User: The target is a DUF4258 domain-containing protein from Caldiarchaeum subterraneum.

Target sequence: MSIVFECRDFVGRRVILWLNNWRHILAKRPWVYEHRAKIIKAVEKPDMVLEGDLGELLAVKWFKGLLEGVYLVVVYRPLNGEGFIVTA

Starting nanobody, numbered sequentially along the chain: QVQLQESGGGLVQPGGSLRLSCSASGSLSSLDILGWYRQALGKQRELVANIFSNGYTRYIDSVKGRFTISRDNAKNMVYLQMNSLKPEDTAVYFCNAPRIDRSGSGEMDQYWGQGTQVTVSS

Model: All structures and binding effects here are computed predictions, and none has been measured.

User: The first step is N50H/R102L in the nanobody. N50 hydrogen-bonds to target Y71, while R102 lies against target L50 and hydrogen-bonds to the backbones of E51 and D53. What happens?

Model: Predicted affinity falls, and no reliable binding mode emerges. Either substitution could disturb hydrogen bonding, so the parent sequence stays.

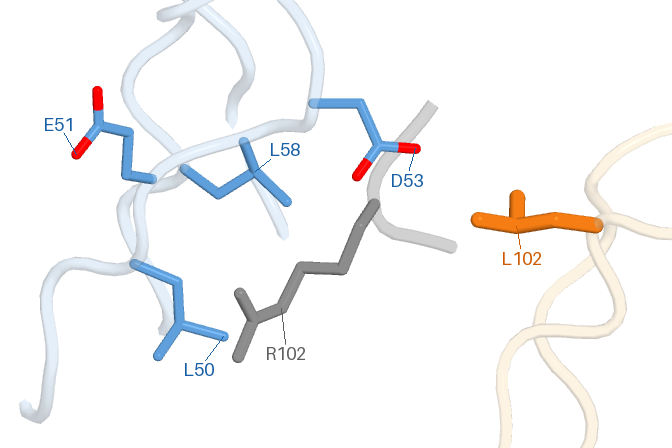
R102L overlaid on the earlier pose near target L50, E51 and D53, with the old side chain gray, the new one orange and target residues blue. Dashes in these pictures mark polar contacts in a single prediction; some don't hold up in repeat predictions, and the text doesn't count them.

User: What about G106W? This CDR3 glycine only grazes target R29, V73, V75 and T87.

Model: It is predicted to be tolerated but is not kept. The tryptophan rests on target G52, E56, L58, V75 and T87, and binder Y37 gains a hydrogen bond to target Y71. Binder I100 leaves target L50, perhaps offsetting those gains.

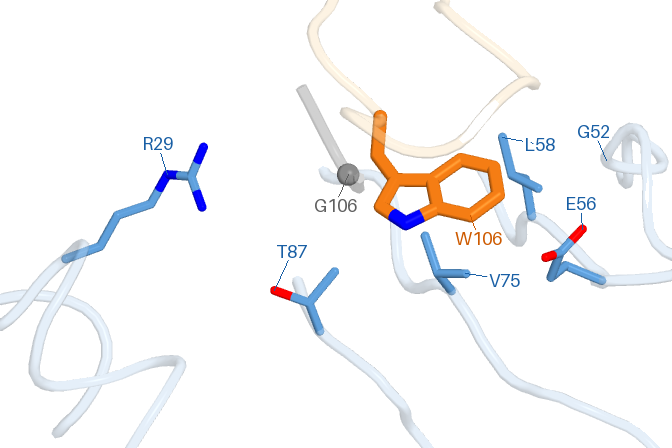
G106W among target G52, E56, L58, V75 and T87.

User: N50R/E107L changes the hydrogen-bond partner of target Y71 and a glutamate salt-bridged to target K28.

Model: The modelled interaction gets weaker, with no convincing placement. Leucine cannot form the salt bridge and arginine is far longer than asparagine, so either could be responsible.

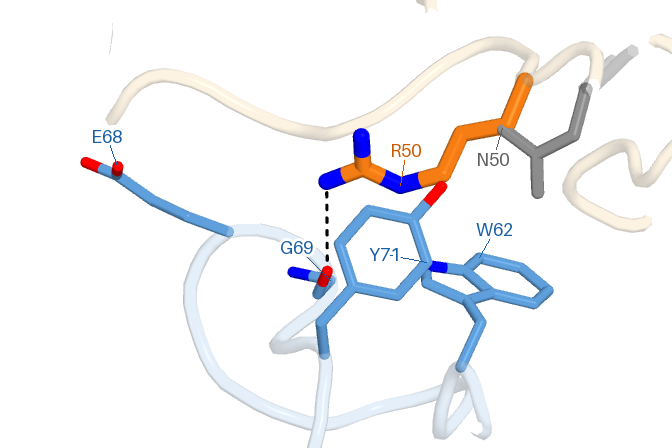
N50R near target W62 and Y71.

User: And R58S/R102P? R58 lies on target W62, and R102 contacts target L50, E51 and D53.

Model: The pair is predicted to be damaging and leaves the pose uncertain. Serine offers little surface to a tryptophan, and proline has no backbone NH to donate. Both may matter.

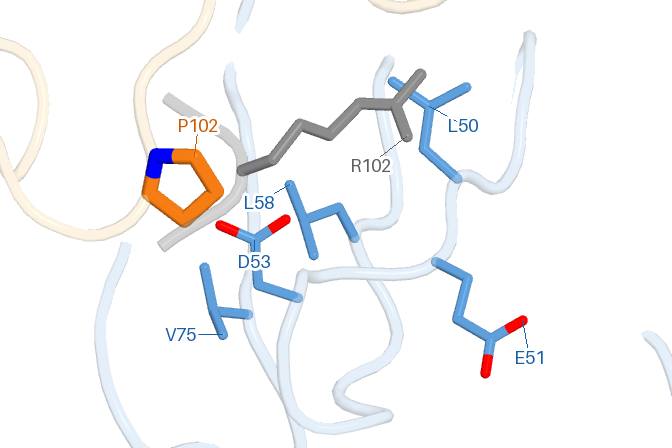
R102P superimposed on the earlier pose beside target L50, E51 and D53.

User: How does S105Q fare? The serine only brushes target R29 and T87.

Model: Predicted affinity holds about level, so the parent sequence stands. Q105 makes a backbone hydrogen bond with target K28. Binder Y37 picks up target W62 and Y71, and R58 reaches target D47, but I100 loses target V73. These changes may roughly cancel.

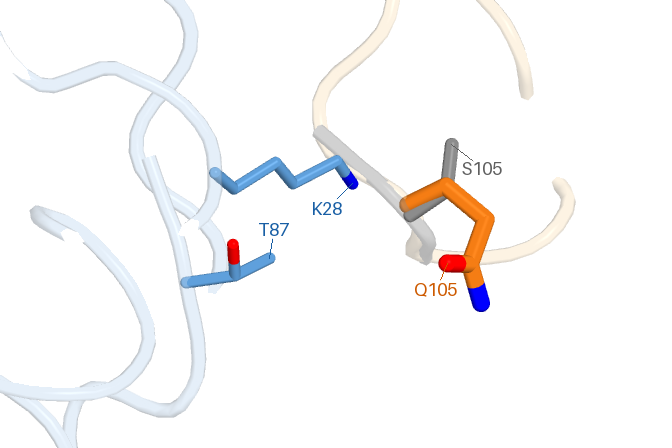
S105Q with target K28 and T87.

User: Next is I33T/N54R. I33 in CDR1 sits against target Y71, and N54 in CDR2 against target M48.

Model: Predicted affinity falls, and the complex cannot be placed reliably. Reduced hydrophobic surface at 33 and a long, charged side chain at 54 are both plausible causes.

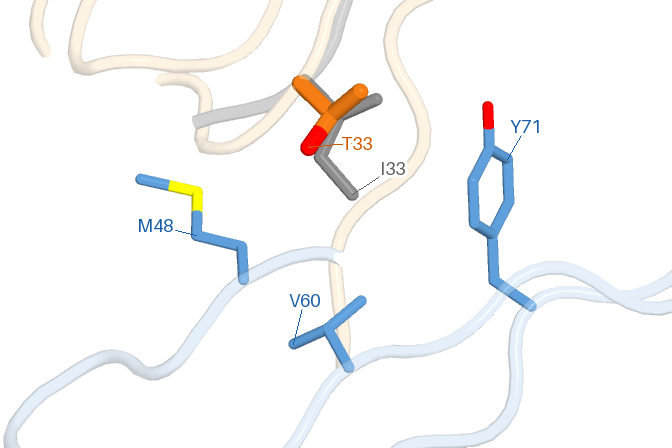
I33T overlaid on the earlier pose near target M48, V60 and Y71.

User: I33W/E107W puts tryptophans in place of the isoleucine on target Y71 and the glutamate paired with target K28.

Model: This is predicted to be damaging, with no dependable pose. The rings may be hard to accommodate, and the charge pair is no longer possible.

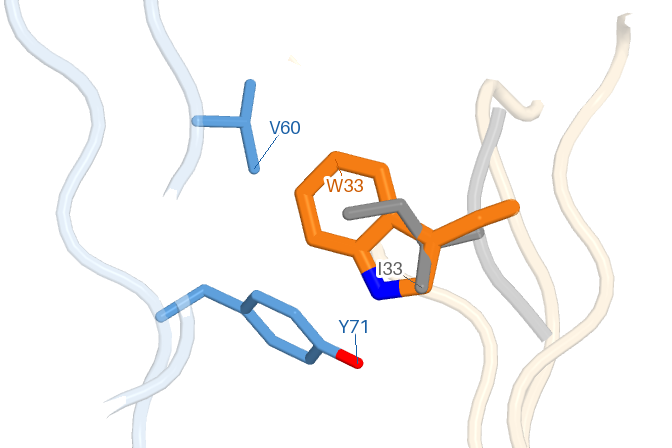
I33W beside target V60 and Y71.

User: What of G106Y/M108Y? G106 skims target R29, V73, V75 and T87, and M108 leans on target Y71.

Model: The modelled interaction weakens and has no clear geometry. Since position 106 accepts tryptophan, suspicion leans toward M108Y, though neither tyrosine is tried alone.

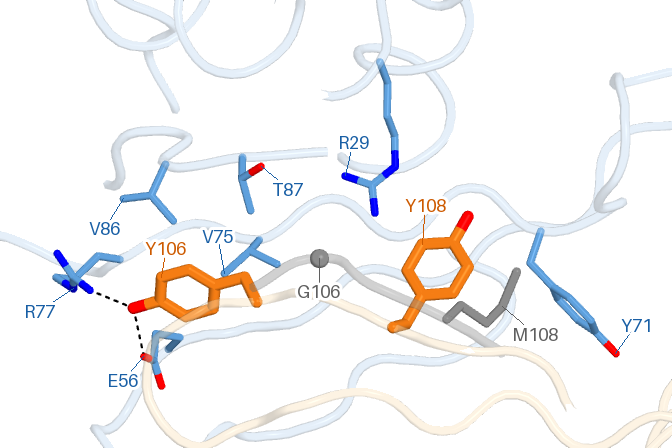
G106Y/M108Y near target R29, Y71, V75 and T87.

User: Now N50R alone, at the asparagine hydrogen-bonded to target Y71.

Model: Predicted affinity falls, again without a trustworthy pose, so this substitution is enough to do harm. Together with the histidine variant, it suggests that the site suits a small polar side chain.

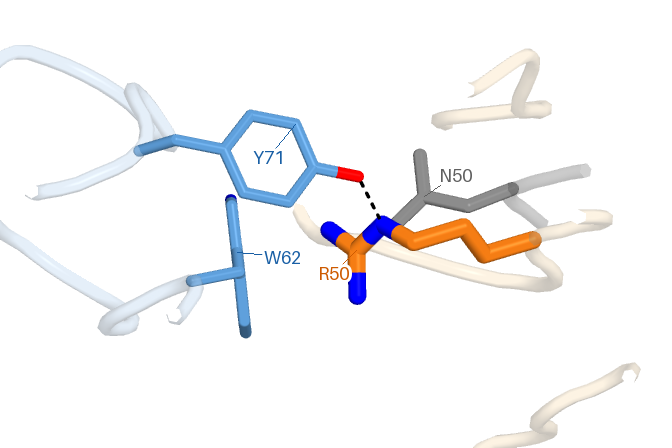
N50R next to target W62 and Y71.

User: I33N/S53G changes the isoleucine on target Y71 and a serine that hardly reaches target M48.

Model: The modelled interaction gets weaker, and the binding mode is unresolved. Asparagine may suit the aromatic ring poorly, or glycine may loosen CDR2.

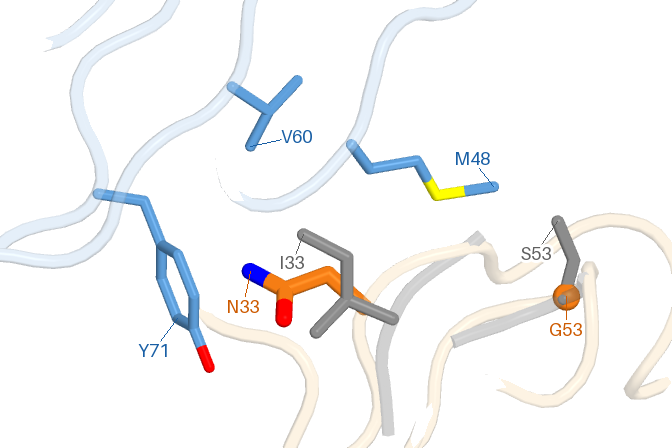
I33N/S53G superimposed on the earlier pose near target M48, V60 and Y71.

User: What does G104P do? The glycine has only glancing contact with target E56, V75 and T87.

Model: It is predicted to be damaging, and no credible pose is found. Such light contacts don't explain that, but proline may forbid a backbone shape CDR3 needs.

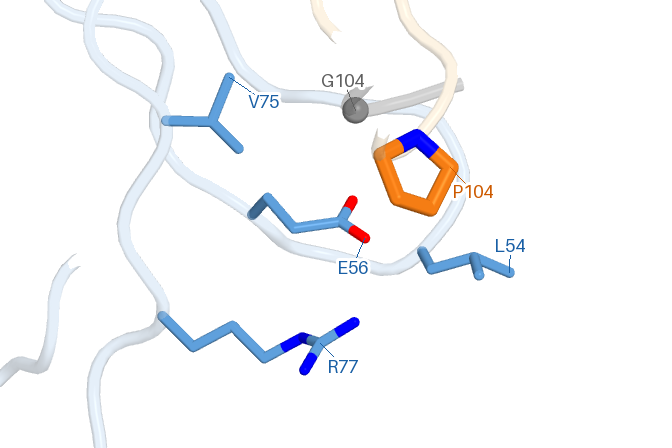
G104P near target E56, V75 and R77.

User: And R58S/Q110E? R58 rests on target W62, while Q110 has no lasting target contact.

Model: Predicted affinity drops, with the placement in doubt. Both serine variants at 58 fare poorly, which may reflect lost cover for target W62, but each carries a second substitution.

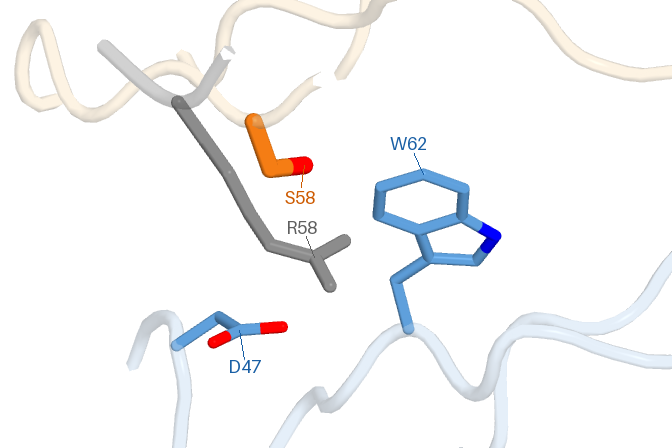
R58S with target D47 and W62.

User: P98I replaces a CDR3 proline that touches target Y71.

Model: Predicted affinity rises sharply, and this becomes the parent sequence. I98 still contacts target Y71, while binder N54 gains a hydrogen bond to the backbone of target D47 and R102 settles against target G52. Isoleucine may fit the ring better, or removing proline may let the loop seat more favorably. The contacts alone hardly explain so large a gain.

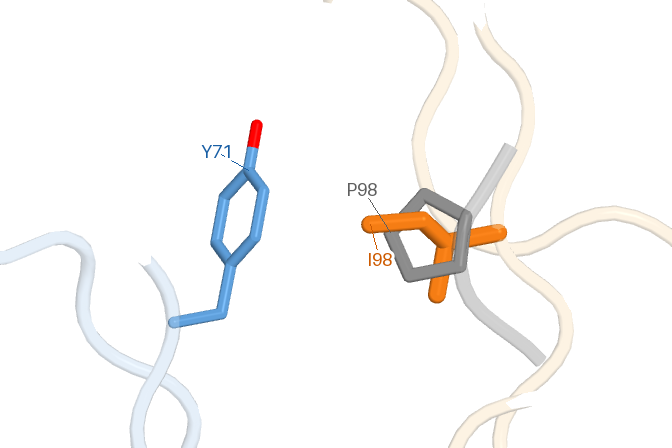
P98I against target Y71.

User: On that parent sequence, what about I100Y/G106D? I100 covers target L50, V60 and V73, and G106 grazes target L58, V73, V75 and T87.

Model: The modelled interaction gets weaker. The pose shifts, Y100 lies on target L58, V73 and V75, and D106 finds no steady partner. Despite new contacts from binder D32 and F52, L47 leaves target W62 and N50 loses its bond to target Y71. The larger ring, or a charge beside a hydrophobic patch, may displace the nanobody.

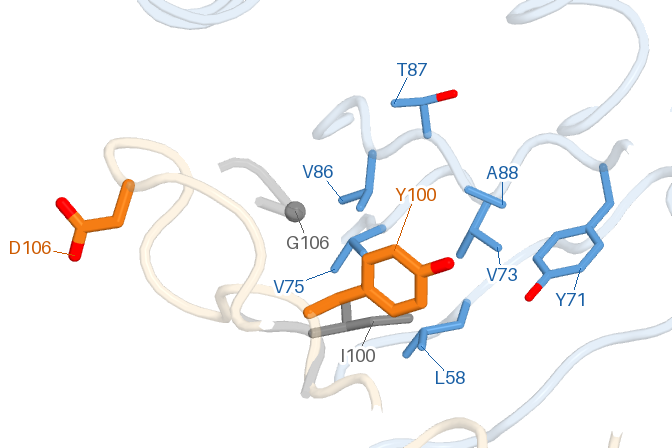
I100Y/G106D near target L58, V73 and V75, with the earlier binder overlaid on the new pose.

User: N54Q lengthens the residue that touches target M48 and hydrogen-bonds to the backbone of target D47.

Model: Predicted affinity falls. Glutamine keeps the M48 contact but loses the hydrogen bond, probably because the extra methylene misplaces its amide. Binder Y56 also leaves target D47, and E107 loses its salt bridge, which in this parent sequence is with target R29.

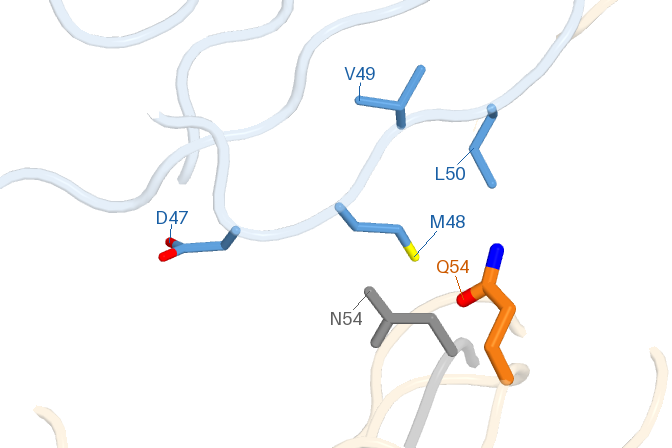
N54Q beside target D47 and M48.

User: What about Y56K/G104D? Y56 lies against target D47, and G104 just brushes target E56, V75 and I85.

Model: The pair is predicted to be tolerated, and the parent sequence is unchanged. K56 keeps the contact with target D47 and adds a salt bridge, while D104 holds no steady contact. A gain at one position could mask a cost at the other.

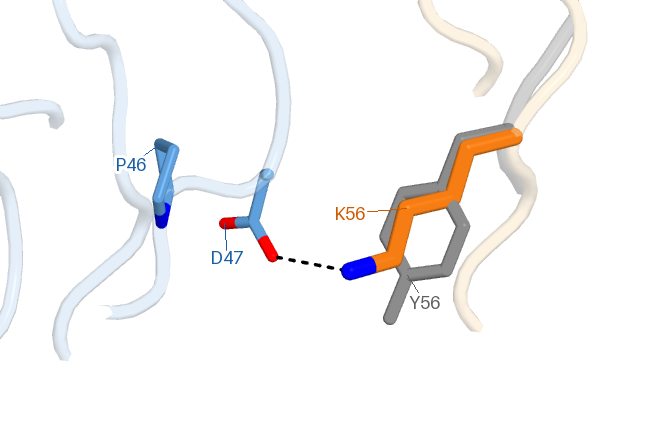
Y56K with target P46 and D47.

User: Next comes I33Y/M108F. Both residues touch target Y71, and M108 now also reaches target V73 and A88.

Model: The modelled interaction gets much weaker. Y33 stays on target Y71, but F108 contacts target T87 and A88, leaving Y71 and V73. Binder N54 and Y56 lose their hold on target D47, and N54 also leaves target M48. Rigid rings here may pull CDR2 out of position.

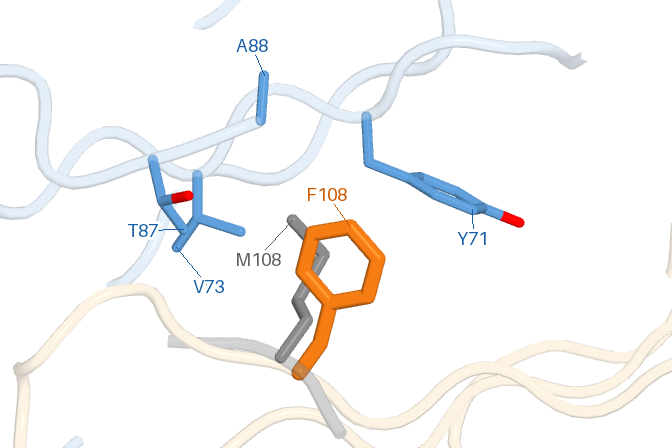
M108F among target Y71, V73, T87 and A88.

User: And G104D/M108I? G104 skims target E56, V75 and I85, while M108 spans target Y71, V73 and A88.

Model: Predicted affinity falls steeply. I108 retains only target V73, D104 has no stable partner, and binder N54 and Y56 again let go of target D47. G104D is tolerated alongside Y56K, so the shorter, branched residue at 108 is the likelier cause, though it is not isolated.

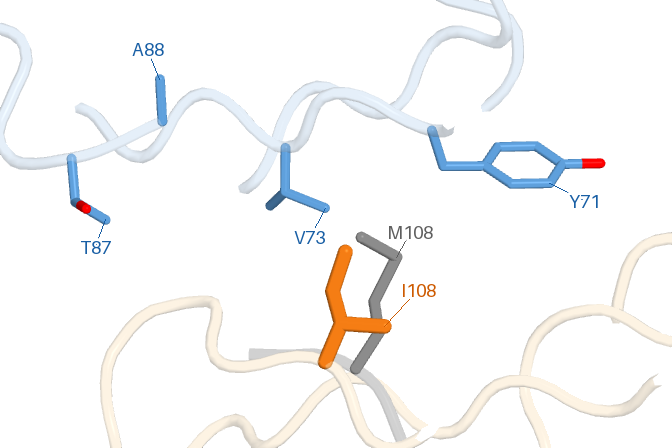
M108I near target Y71, V73, T87 and A88.

User: How about Y56K/R58I? Y56 touches target D47. R58 rests on target W62, forms a salt bridge with target D47 and sits near the like-charged target K61.

Model: This is predicted to be advantageous and becomes the parent sequence. K56 now supplies the salt bridge to target D47, while I58 keeps the W62 contact with no positive charge near target K61. Dividing the roles this way plausibly relieves repulsion, though neither substitution is tried alone.

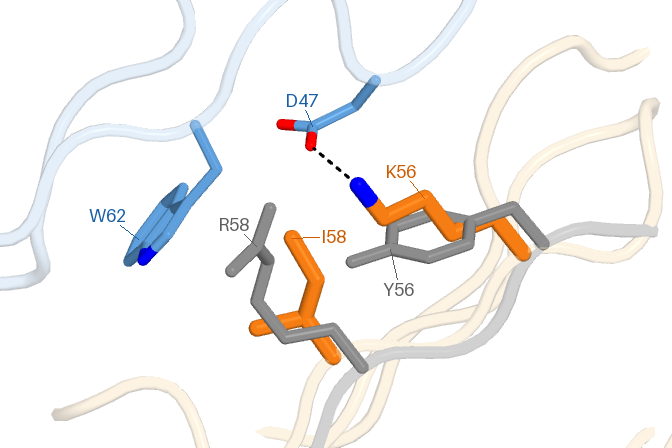
Y56K/R58I with target D47 and W62.

User: Which design is best overall, and what does this target want?

Model: The best carries Y56K/R58I/P98I, with a confidently modelled interface and far higher predicted affinity than the start.

Final sequence: QVQLQESGGGLVQPGGSLRLSCSASGSLSSLDILGWYRQALGKQRELVANIFSNGKTIYIDSVKGRFTISRDNAKNMVYLQMNSLKPEDTAVYFCNAIRIDRSGSGEMDQYWGQGTQVTVSS

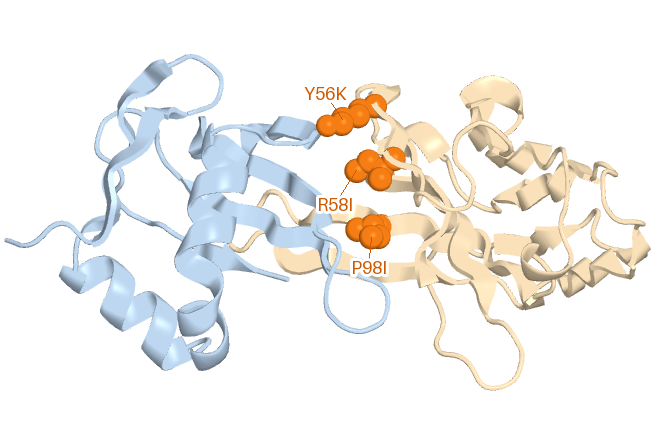
The whole final complex, with the target pale blue, the binder pale orange and side chains that differ from the start as orange spheres.

The predictions favor surrounding target Y71 with hydrophobic side chains, namely binder I33, F52, I98 and M108, plus a hydrogen bond from the small N50. Isoleucine at 98 brings the clearest gain. Binder I100 covers target L50, V60 and V73, while L47 and I58 cover target W62.

Around that core, they favor the short amide of binder N54 for the backbone of target D47, and a lysine at 56 for its carboxylate. Binder R102 pairs backbone to backbone with target D53, and salt bridges join binder E107 to target R29 and binder R45 to target E68.

They disfavor arginine at binder position 50, glutamine at 54 and proline at 104. Every variant altering I33, I100, R102, E107 or M108 also fares worse, though always with a second substitution. Larger side chains at 105 or 106 add contacts without raising predicted affinity.